Engineer: The target is the H/ACA RNA-protein complex protein Gar1, from a Candidatus Bathyarchaeota archaeon.

Target sequence: MSSFFYPSFWCRDMSLKKIGQILHSGPGNKAIAKVDAPLNLGATVFDIRKKPIGVVLDVFGPVSSPYVEIEVKGRNPEKLVNYQIFAPSKSRHIKVKGRKK

Starting minibinder: QNLELKVSIQEYKGIKRKSYNFEYNENIWIYIRISKEGDKETYDIFVLLPDRDRVITIPYDSKDKIKSEKEAKEVAEEVLEIVLKLLQ

A model of the two together, with the target as the first chain:
Amino acid sequence: MSSFFYPSFWCRDMSLKKIGQILHSGPGNKAIAKVDAPLNLGATVFDIRKKPIGVVLDVFGPVSSPYVEIEVKGRNPEKLVNYQIFAPSKSRHIKVKGRKK
Amino acid sequence: QNLELKVSIQEYKGIKRKSYNFEYNENIWIYIRISKEGDKETYDIFVLLPDRDRVITIPYDSKDKIKSEKEAKEVAEEVLEIVLKLLQ
Repeated sequence: MSSFFYPSFWCRDMSLKKIGQILHSGPGNKAIAKVDAPLNLGATVFDIRKKPIGVVLDVFGPVSSPYVEIEVKGRNPEKLVNYQIFAPSKSRHIKVKGRKK
Repeated sequence: QNLELKVSIQEYKGIKRKSYNFEYNENIWIYIRISKEGDKETYDIFVLLPDRDRVITIPYDSKDKIKSEKEAKEVAEEVLEIVLKLLQ
């Protein structure tokens, strides 16, 4: 397995994982999605065709069932309801510290 | 009504947010968010229904300020009564 087939940098940067689904559209070009883990504020979320949808503005709800609010960019959020959403692994908020007591 | 509360405070792009997260049970949550940007203050109330994959938005009159956990709980209890009737 040589570097010929797997360029180390750009392959990792293009690896998007399904993280949830848009449930609701709101005023001000916003959407709310249910996700499998919290996302960092400002993280970009993508659709299944790897096109950007927007950025995370807020994270809330149960730890076991988190929700995110997304500022939708250049698209109609009403048309995005039920879309699967994707993000790179680095943009996911991984619980690594006990700061949430 | 047994509502467990967690409070969070965050700031992003000059917007300060204080949020009251109320859990009634694992499948009914009430999120009350107060956002301040300069002198402008907005209120958002979301009901989260995880087992139904649903979010319900509840309108709130921003003239009725929420300044304490007690006031937030009173609002959440009113919202909960509405939600429980809708789910019957």

All structures and binding effects discussed here are computed, not measured.

Does the binder edit R17K help or hurt?

Analyst: Neither, by prediction, so the starting design stays. On binder strand 2, lysine keeps arginine's hydrogen bond to the backbone of target Leu57 but loses the salt bridge to target Glu69. That bridge appears dispensable.

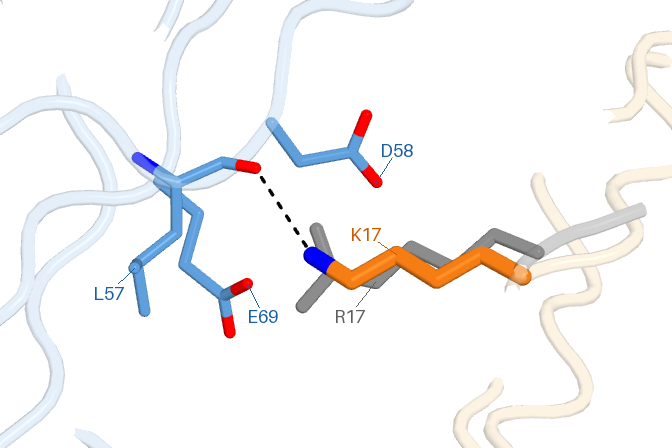
R17K beside target Leu57, Asp58 and Glu69, with the old side chain gray, the new one orange and target residues blue. The close-ups each come from a single predicted structure, whose polar contacts are dashed; only those that persist from model to model count as bonds in the text.

Engineer: Is W29M with D53M beneficial, detrimental or neutral?

Analyst: Detrimental in the model. On strand 3, binder Trp29 lies against target Gly61 and Pro62, whereas methionine reaches only Gly61. On strand 5, binder Met53 trades a salt bridge with target Lys34 for contact with target Leu23. Binder Pro50 also loses its backbone hydrogen bond to that lysine. Releasing the lysine may be the cost, though neither edit is isolated.

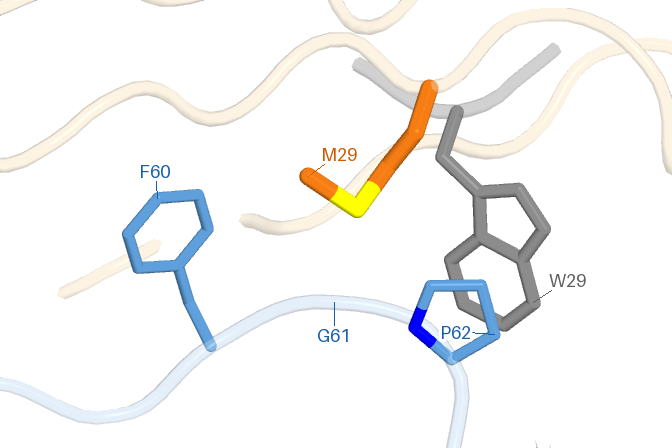
W29M beside target Phe60, Gly61 and Pro62.

Engineer: What do R17V, R33K and D53H together do to binding?

Analyst: They severely impair predicted binding. The original residues form salt bridges with target Asp58, Glu69 and Lys34. The variant cannot be placed reliably, so there are no new contacts to show which edit matters.

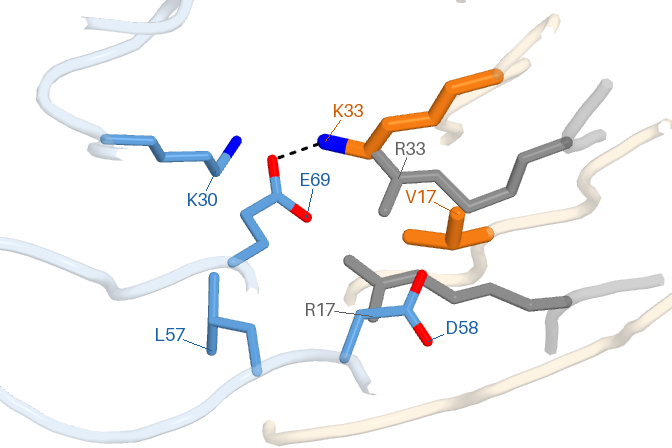
R33K and R17V with target Lys30, Leu57, Asp58 and Glu69.

Engineer: Would a design with W29N and V55I lose its grip?

Analyst: No, its predicted grip stays about the same. Binder Asn29 keeps target Pro62 but leaves Gly61. On strand 5, the larger binder Ile55 adds target Leu23 to valine's contacts with His24, Ile32 and Tyr67. The effects may be small or may cancel, and neither edit is kept.

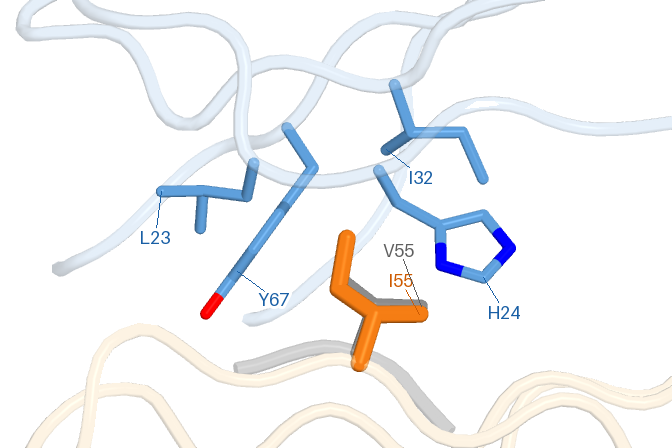
V55I among target Leu23, His24, Ile32 and Tyr67.

Engineer: How would R17K, R54Y and T57D change engagement with the target?

Analyst: They leave modelled engagement essentially unchanged. Binder Lys17 again lacks the bridge to target Glu69. On strand 5, binder position 54 only grazes target Leu23 and Tyr67 with either side chain. Binder Asp57 turns a faint contact with target His24 into packing and a hydrogen bond, without a net gain.

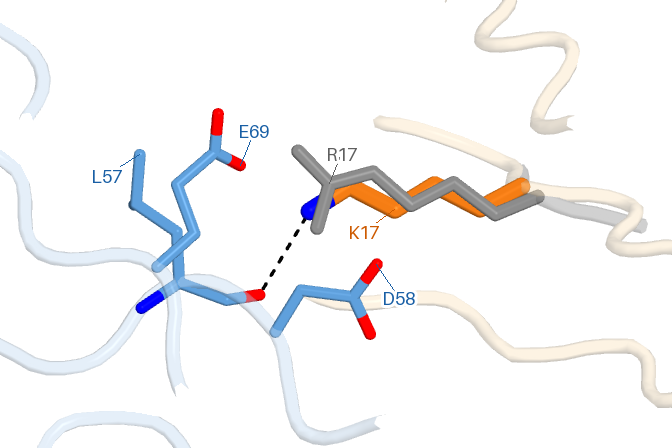
R17K near target Leu57, Asp58 and Glu69.

Engineer: Does R17Y help or hurt?

Analyst: It hurts predicted binding badly. Arginine reaches target Leu57 and Glu69, but with tyrosine no dependable binding arrangement emerges. Since lysine is tolerated, a bulky, rigid ring may fit poorly where a flexible chain can lie.

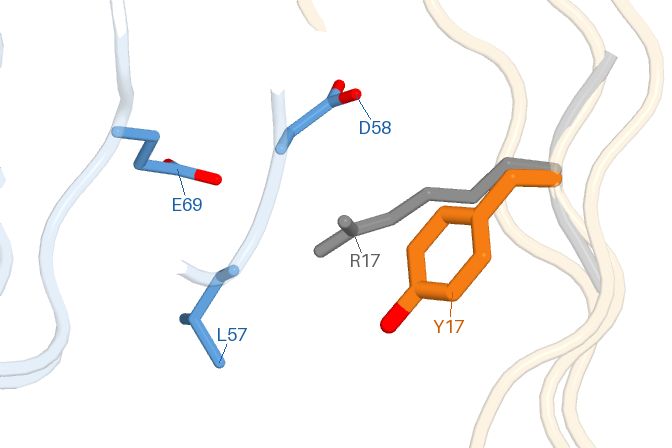
R17Y laid onto the earlier design's pose, with target Leu57, Asp58 and Glu69.

Engineer: Which label fits W29N, L48F and D53P: beneficial, detrimental or neutral?

Analyst: Strongly detrimental, by prediction, with no trustworthy placement. On strand 4, binder Leu48 originally nestles against target Phe60 and Tyr67, where phenylalanine might crowd. Proline removes the charge that pairs with target Lys34 and could distort strand 5. W29N is tolerated alongside V55I, which casts suspicion on the other two edits.

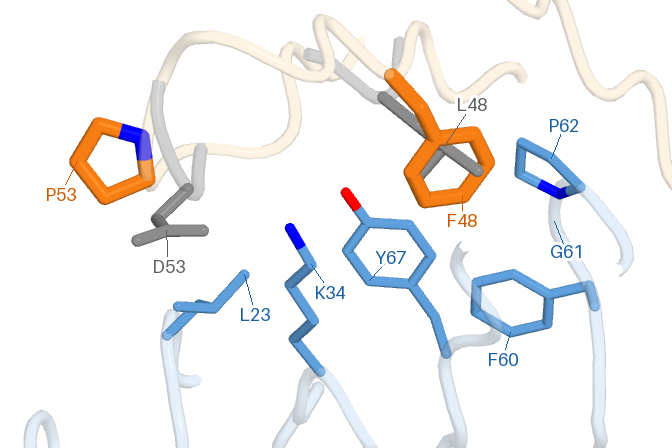
L48F and D53P with target Leu23, Lys34, Phe60, Gly61, Pro62 and Tyr67.

Engineer: Explain what T57P does to binding.

Analyst: It leaves predicted binding about the same. Proline, like threonine, only brushes target His24. Binder Val55 gains a backbone hydrogen bond to that histidine, perhaps offsetting packing lost elsewhere against target Leu57, Gly61 and Ile32.

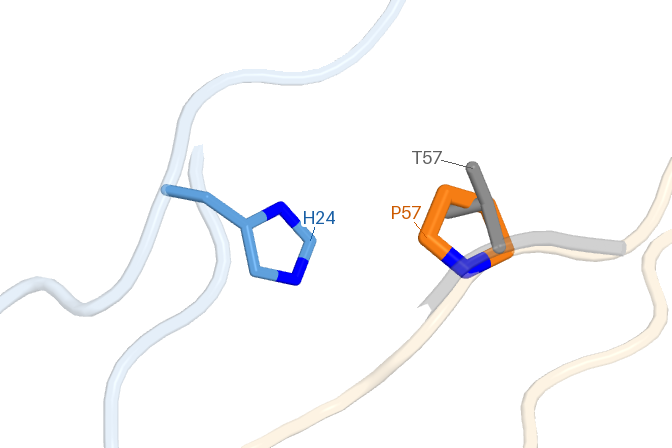
T57P beside target His24.

Engineer: Would Y31K, R33F and L48F loosen the binder's grip?

Analyst: Yes, its expected grip loosens greatly, and its position becomes uncertain. On strand 3, binder Tyr31 originally hydrogen-bonds to target Asp58, while binder Arg33 bridges target Asp58 and Glu69. Binder Tyr31 and Leu48 also cover target Phe60. The edits probably disturb both charge pairing and packing, but their shares cannot be separated.

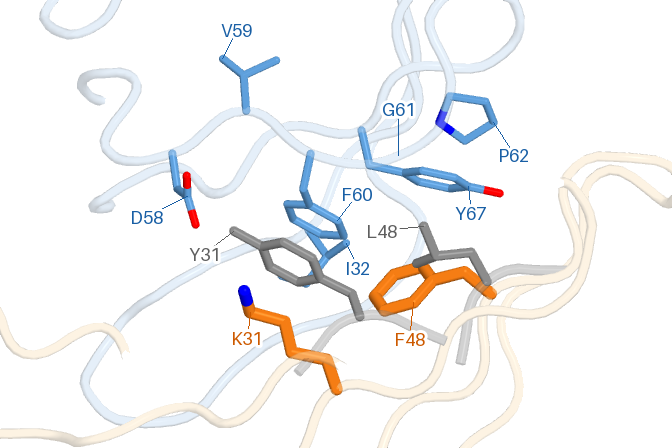
L48F and Y31K with target Ile32, Asp58, Val59, Phe60, Gly61, Pro62 and Tyr67.

Engineer: How do Q10A, F46M and P50Q affect engagement?

Analyst: Computed engagement is about the same, although the binder shifts. On strand 1, binder Ala10 gives up glutamine's hydrogen bond to target Asp58. On strand 4, binder Met46 keeps target Phe60 but loses Ile32. In a loop, binder Gln50 swaps a backbone hydrogen bond to target Lys34 for a bond to Ser65 and packing against Pro62. New hydrogen bonds elsewhere, to target Gly61 and His24, may compensate for the losses.

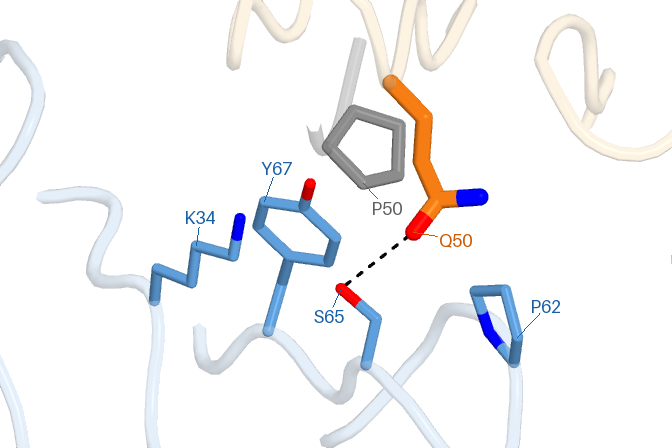
P50Q with target Lys34, Pro62, Ser65 and Tyr67.

Engineer: Does R33Q alone help or hurt?

Analyst: It hurts greatly in the prediction, leaving no credible bound arrangement. Neutral glutamine cannot replace arginine's salt bridges to target Asp58 and Glu69. Designs carrying lysine or phenylalanine here also fare very poorly, albeit with other edits, suggesting that arginine's reach and forked, charged tip both matter.

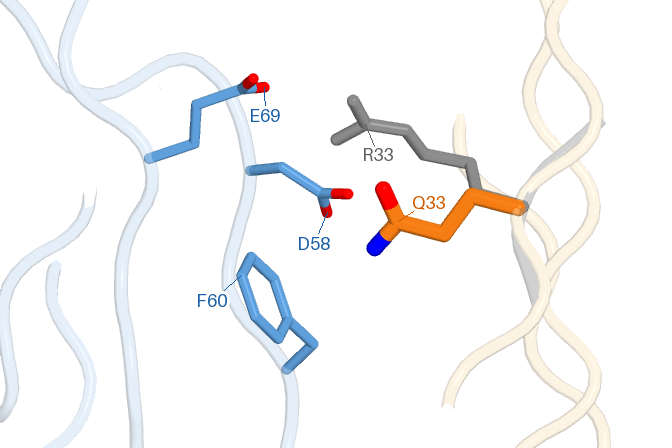
R33Q laid onto the earlier design's pose, with target Asp58, Phe60 and Glu69.

Engineer: Is W29M with Y31K beneficial, detrimental or neutral?

Analyst: Detrimental as modelled, so the start is still the best design so far. Binder Lys31 replaces tyrosine's hydrogen bond to target Asp58 with a salt bridge and still meets target Phe60. However, binder Met29 loses target Gly61, binder Phe46 loses target Ile32, and binder Pro50 loses its bond to target Lys34. Both designs containing W29M decline, so the lysine need not be responsible.

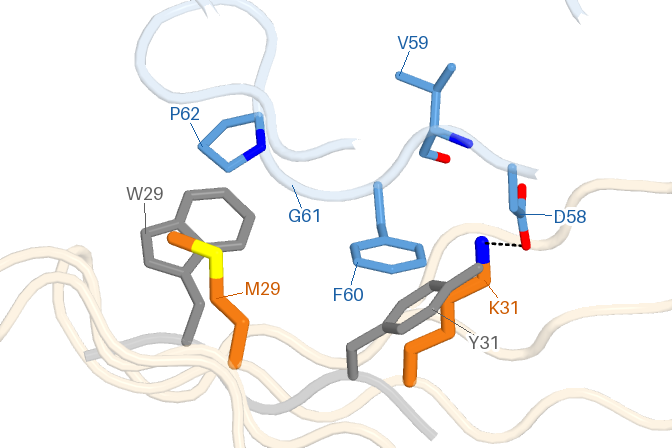
Y31K and W29M with target Asp58, Val59, Phe60, Gly61 and Pro62.

Engineer: What does Y12F do to binding?

Analyst: It enhances predicted binding and is carried forward. On strand 1, either ring rests against target Leu41, Gly42 and Leu57, so the contacts alone do not explain the gain. Plausibly this nonpolar patch prefers a ring without a hydroxyl, which is costly to withdraw from water.

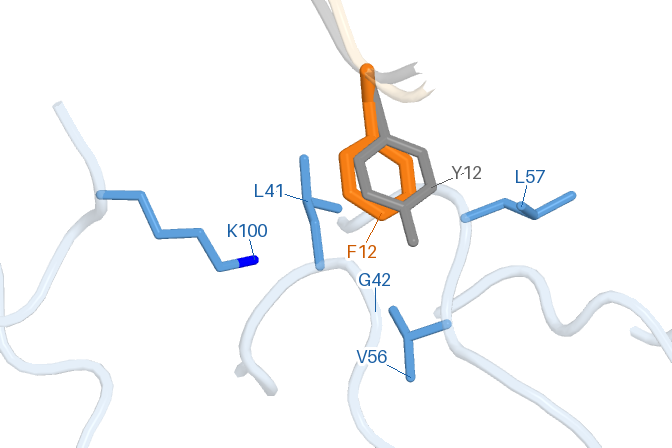
Y12F with target Leu41, Gly42, Val56, Leu57 and Lys100.

Engineer: Would adding K13R and S19E cost that design its grip?

Analyst: Yes, its predicted grip loosens sharply. In a loop, binder Lys13 scarcely reaches target Val55 and Glu71, while arginine bridges to Glu71 but approaches positive target Lys73. On strand 2, binder Ser19 has no steady contact, and glutamate puts a negative charge near target Asp58. Either repulsion could contribute.

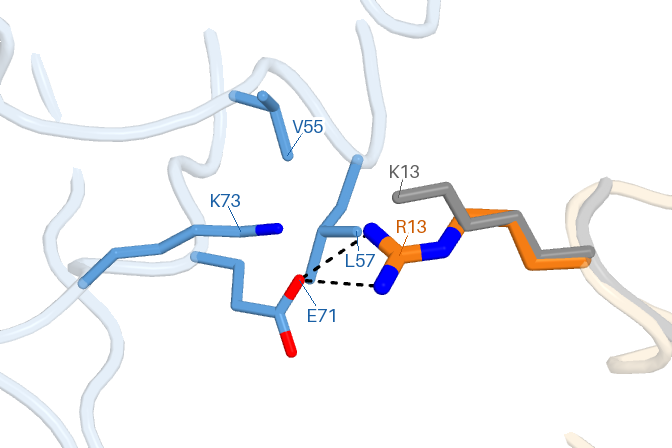
K13R with target Val55, Leu57, Glu71 and Lys73.

Engineer: How would K13R with W29Y change engagement?

Analyst: The pair strengthens modelled engagement, and both edits join Y12F in the best design so far. Binder Arg13 here only skims target Val55 and Glu71, and binder Tyr29 keeps target Pro62 while leaving Gly61. Added packing elsewhere, against target Leu23 and Tyr67, may help, but neither edit earns sole credit. The result also points to S19E as the previous design's likelier problem.

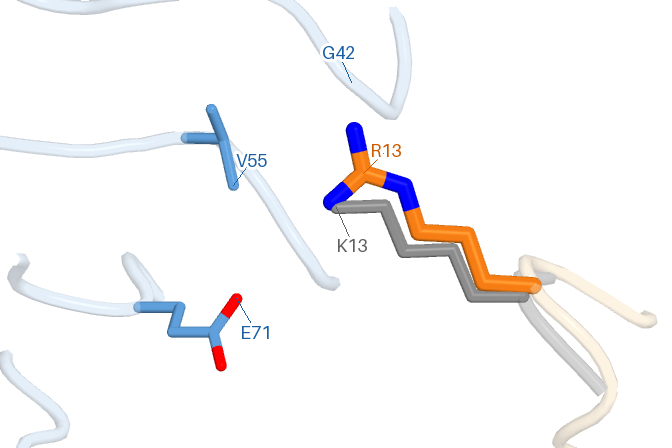
K13R with target Gly42, Val55 and Glu71.

Engineer: Do R17H and L48M help or hurt?

Analyst: They hurt predicted binding and are dropped. Binder His17 loses arginine's bonds to target Leu57 and Glu69. Binder Met48 retains target Phe60 and Tyr67 and adds Gly61. The cost could lie in a ring at position 17 or in replacing leucine's branched shape with a floppier chain.

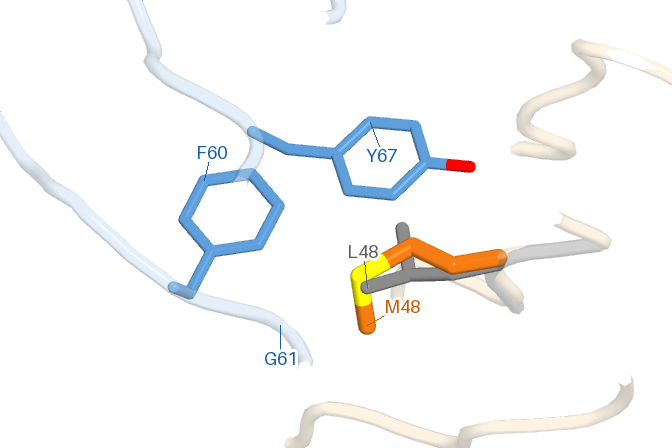
L48M against target Phe60, Gly61 and Tyr67.

Engineer: Choose a label for F12Y with F46Y: beneficial, detrimental or neutral.

Analyst: Detrimental, by prediction. Restored binder Tyr12 holds target Leu41 but loses Gly42 and Leu57. Binder Tyr46 keeps its packing and hydrogen-bonds to target Glu69, while binder Arg17 loses that partner and binder Gln10 loses target Asp58. Undoing Y12F probably contributes, leaving the effect of F46Y unclear.

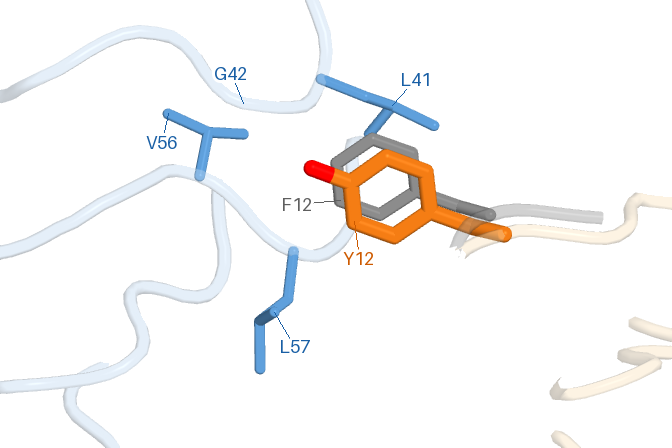
F12Y with target Leu41, Gly42, Val56 and Leu57.

Engineer: Explain what Q10K, R17M and T57I do to binding.

Analyst: Together they enhance predicted binding, and all are kept. Binder Lys10 turns a hydrogen bond with target Asp58 into a salt bridge and also bonds to the backbone of target Val59. Binder Ile57 extends threonine's packing on target His24 to nonpolar Ile32. Binder Met17 gives up arginine's bonds and only grazes target Leu57 and Asp58. The gains may outweigh that loss, though no edit is isolated.

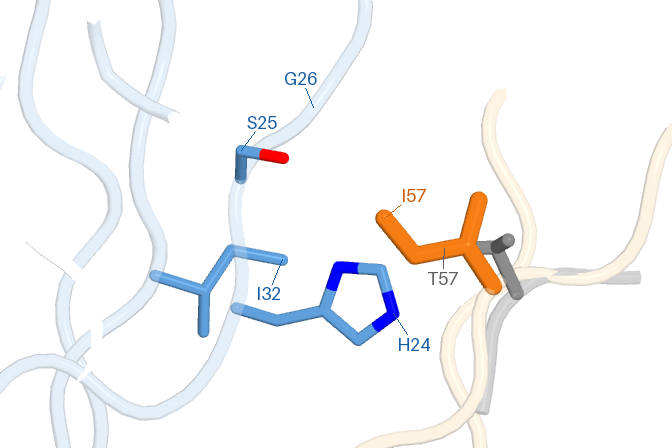
T57I with target His24, Ser25, Gly26 and Ile32.

Engineer: Which design is best overall?

Analyst: The one carrying Q10K, Y12F, K13R, R17M, W29Y and T57I. It is predicted to bind far better than the start, with a confidently modelled interface.

Its sequence: QNLELKVSIKEFRGIKMKSYNFEYNENIYIYIRISKEGDKETYDIFVLLPDRDRVIIIPYDSKDKIKSEKEAKEVAEEVLEIVLKLLQ

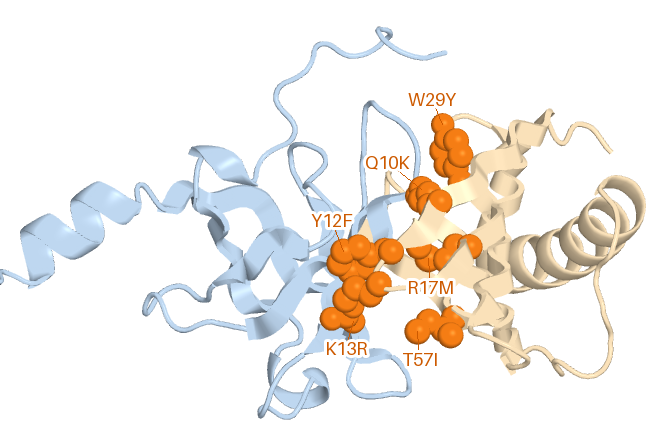
The final complex, with the target pale blue, the binder pale orange and side chains that differ from the start as orange spheres.

Engineer: What does this target want from a binder?

Analyst: The predictions favor positive charge facing target Asp58 and Glu69, above all binder Arg33, supported by Lys10 and a hydrogen bond from Tyr31. Around that center they favor nonpolar packing: binder Phe12 on target Leu41, Gly42 and Leu57, binder Phe46 and Leu48 around target Phe60, and binder Val55 and Ile57 on target His24 and Ile32. The best design also keeps binder Tyr29 against target Pro62, and binder Pro50 and Asp53 bonded to target Lys34.

Binder position 17 appears to accept long, flexible side chains, charged or not. The predictions argue against tyrosine at binder positions 12 and 17, and against replacing Arg33. More tentatively, because those edits come in combinations, they disfavor an acid at binder position 19, methionine at 29, and replacing Tyr31, Leu48 or Asp53.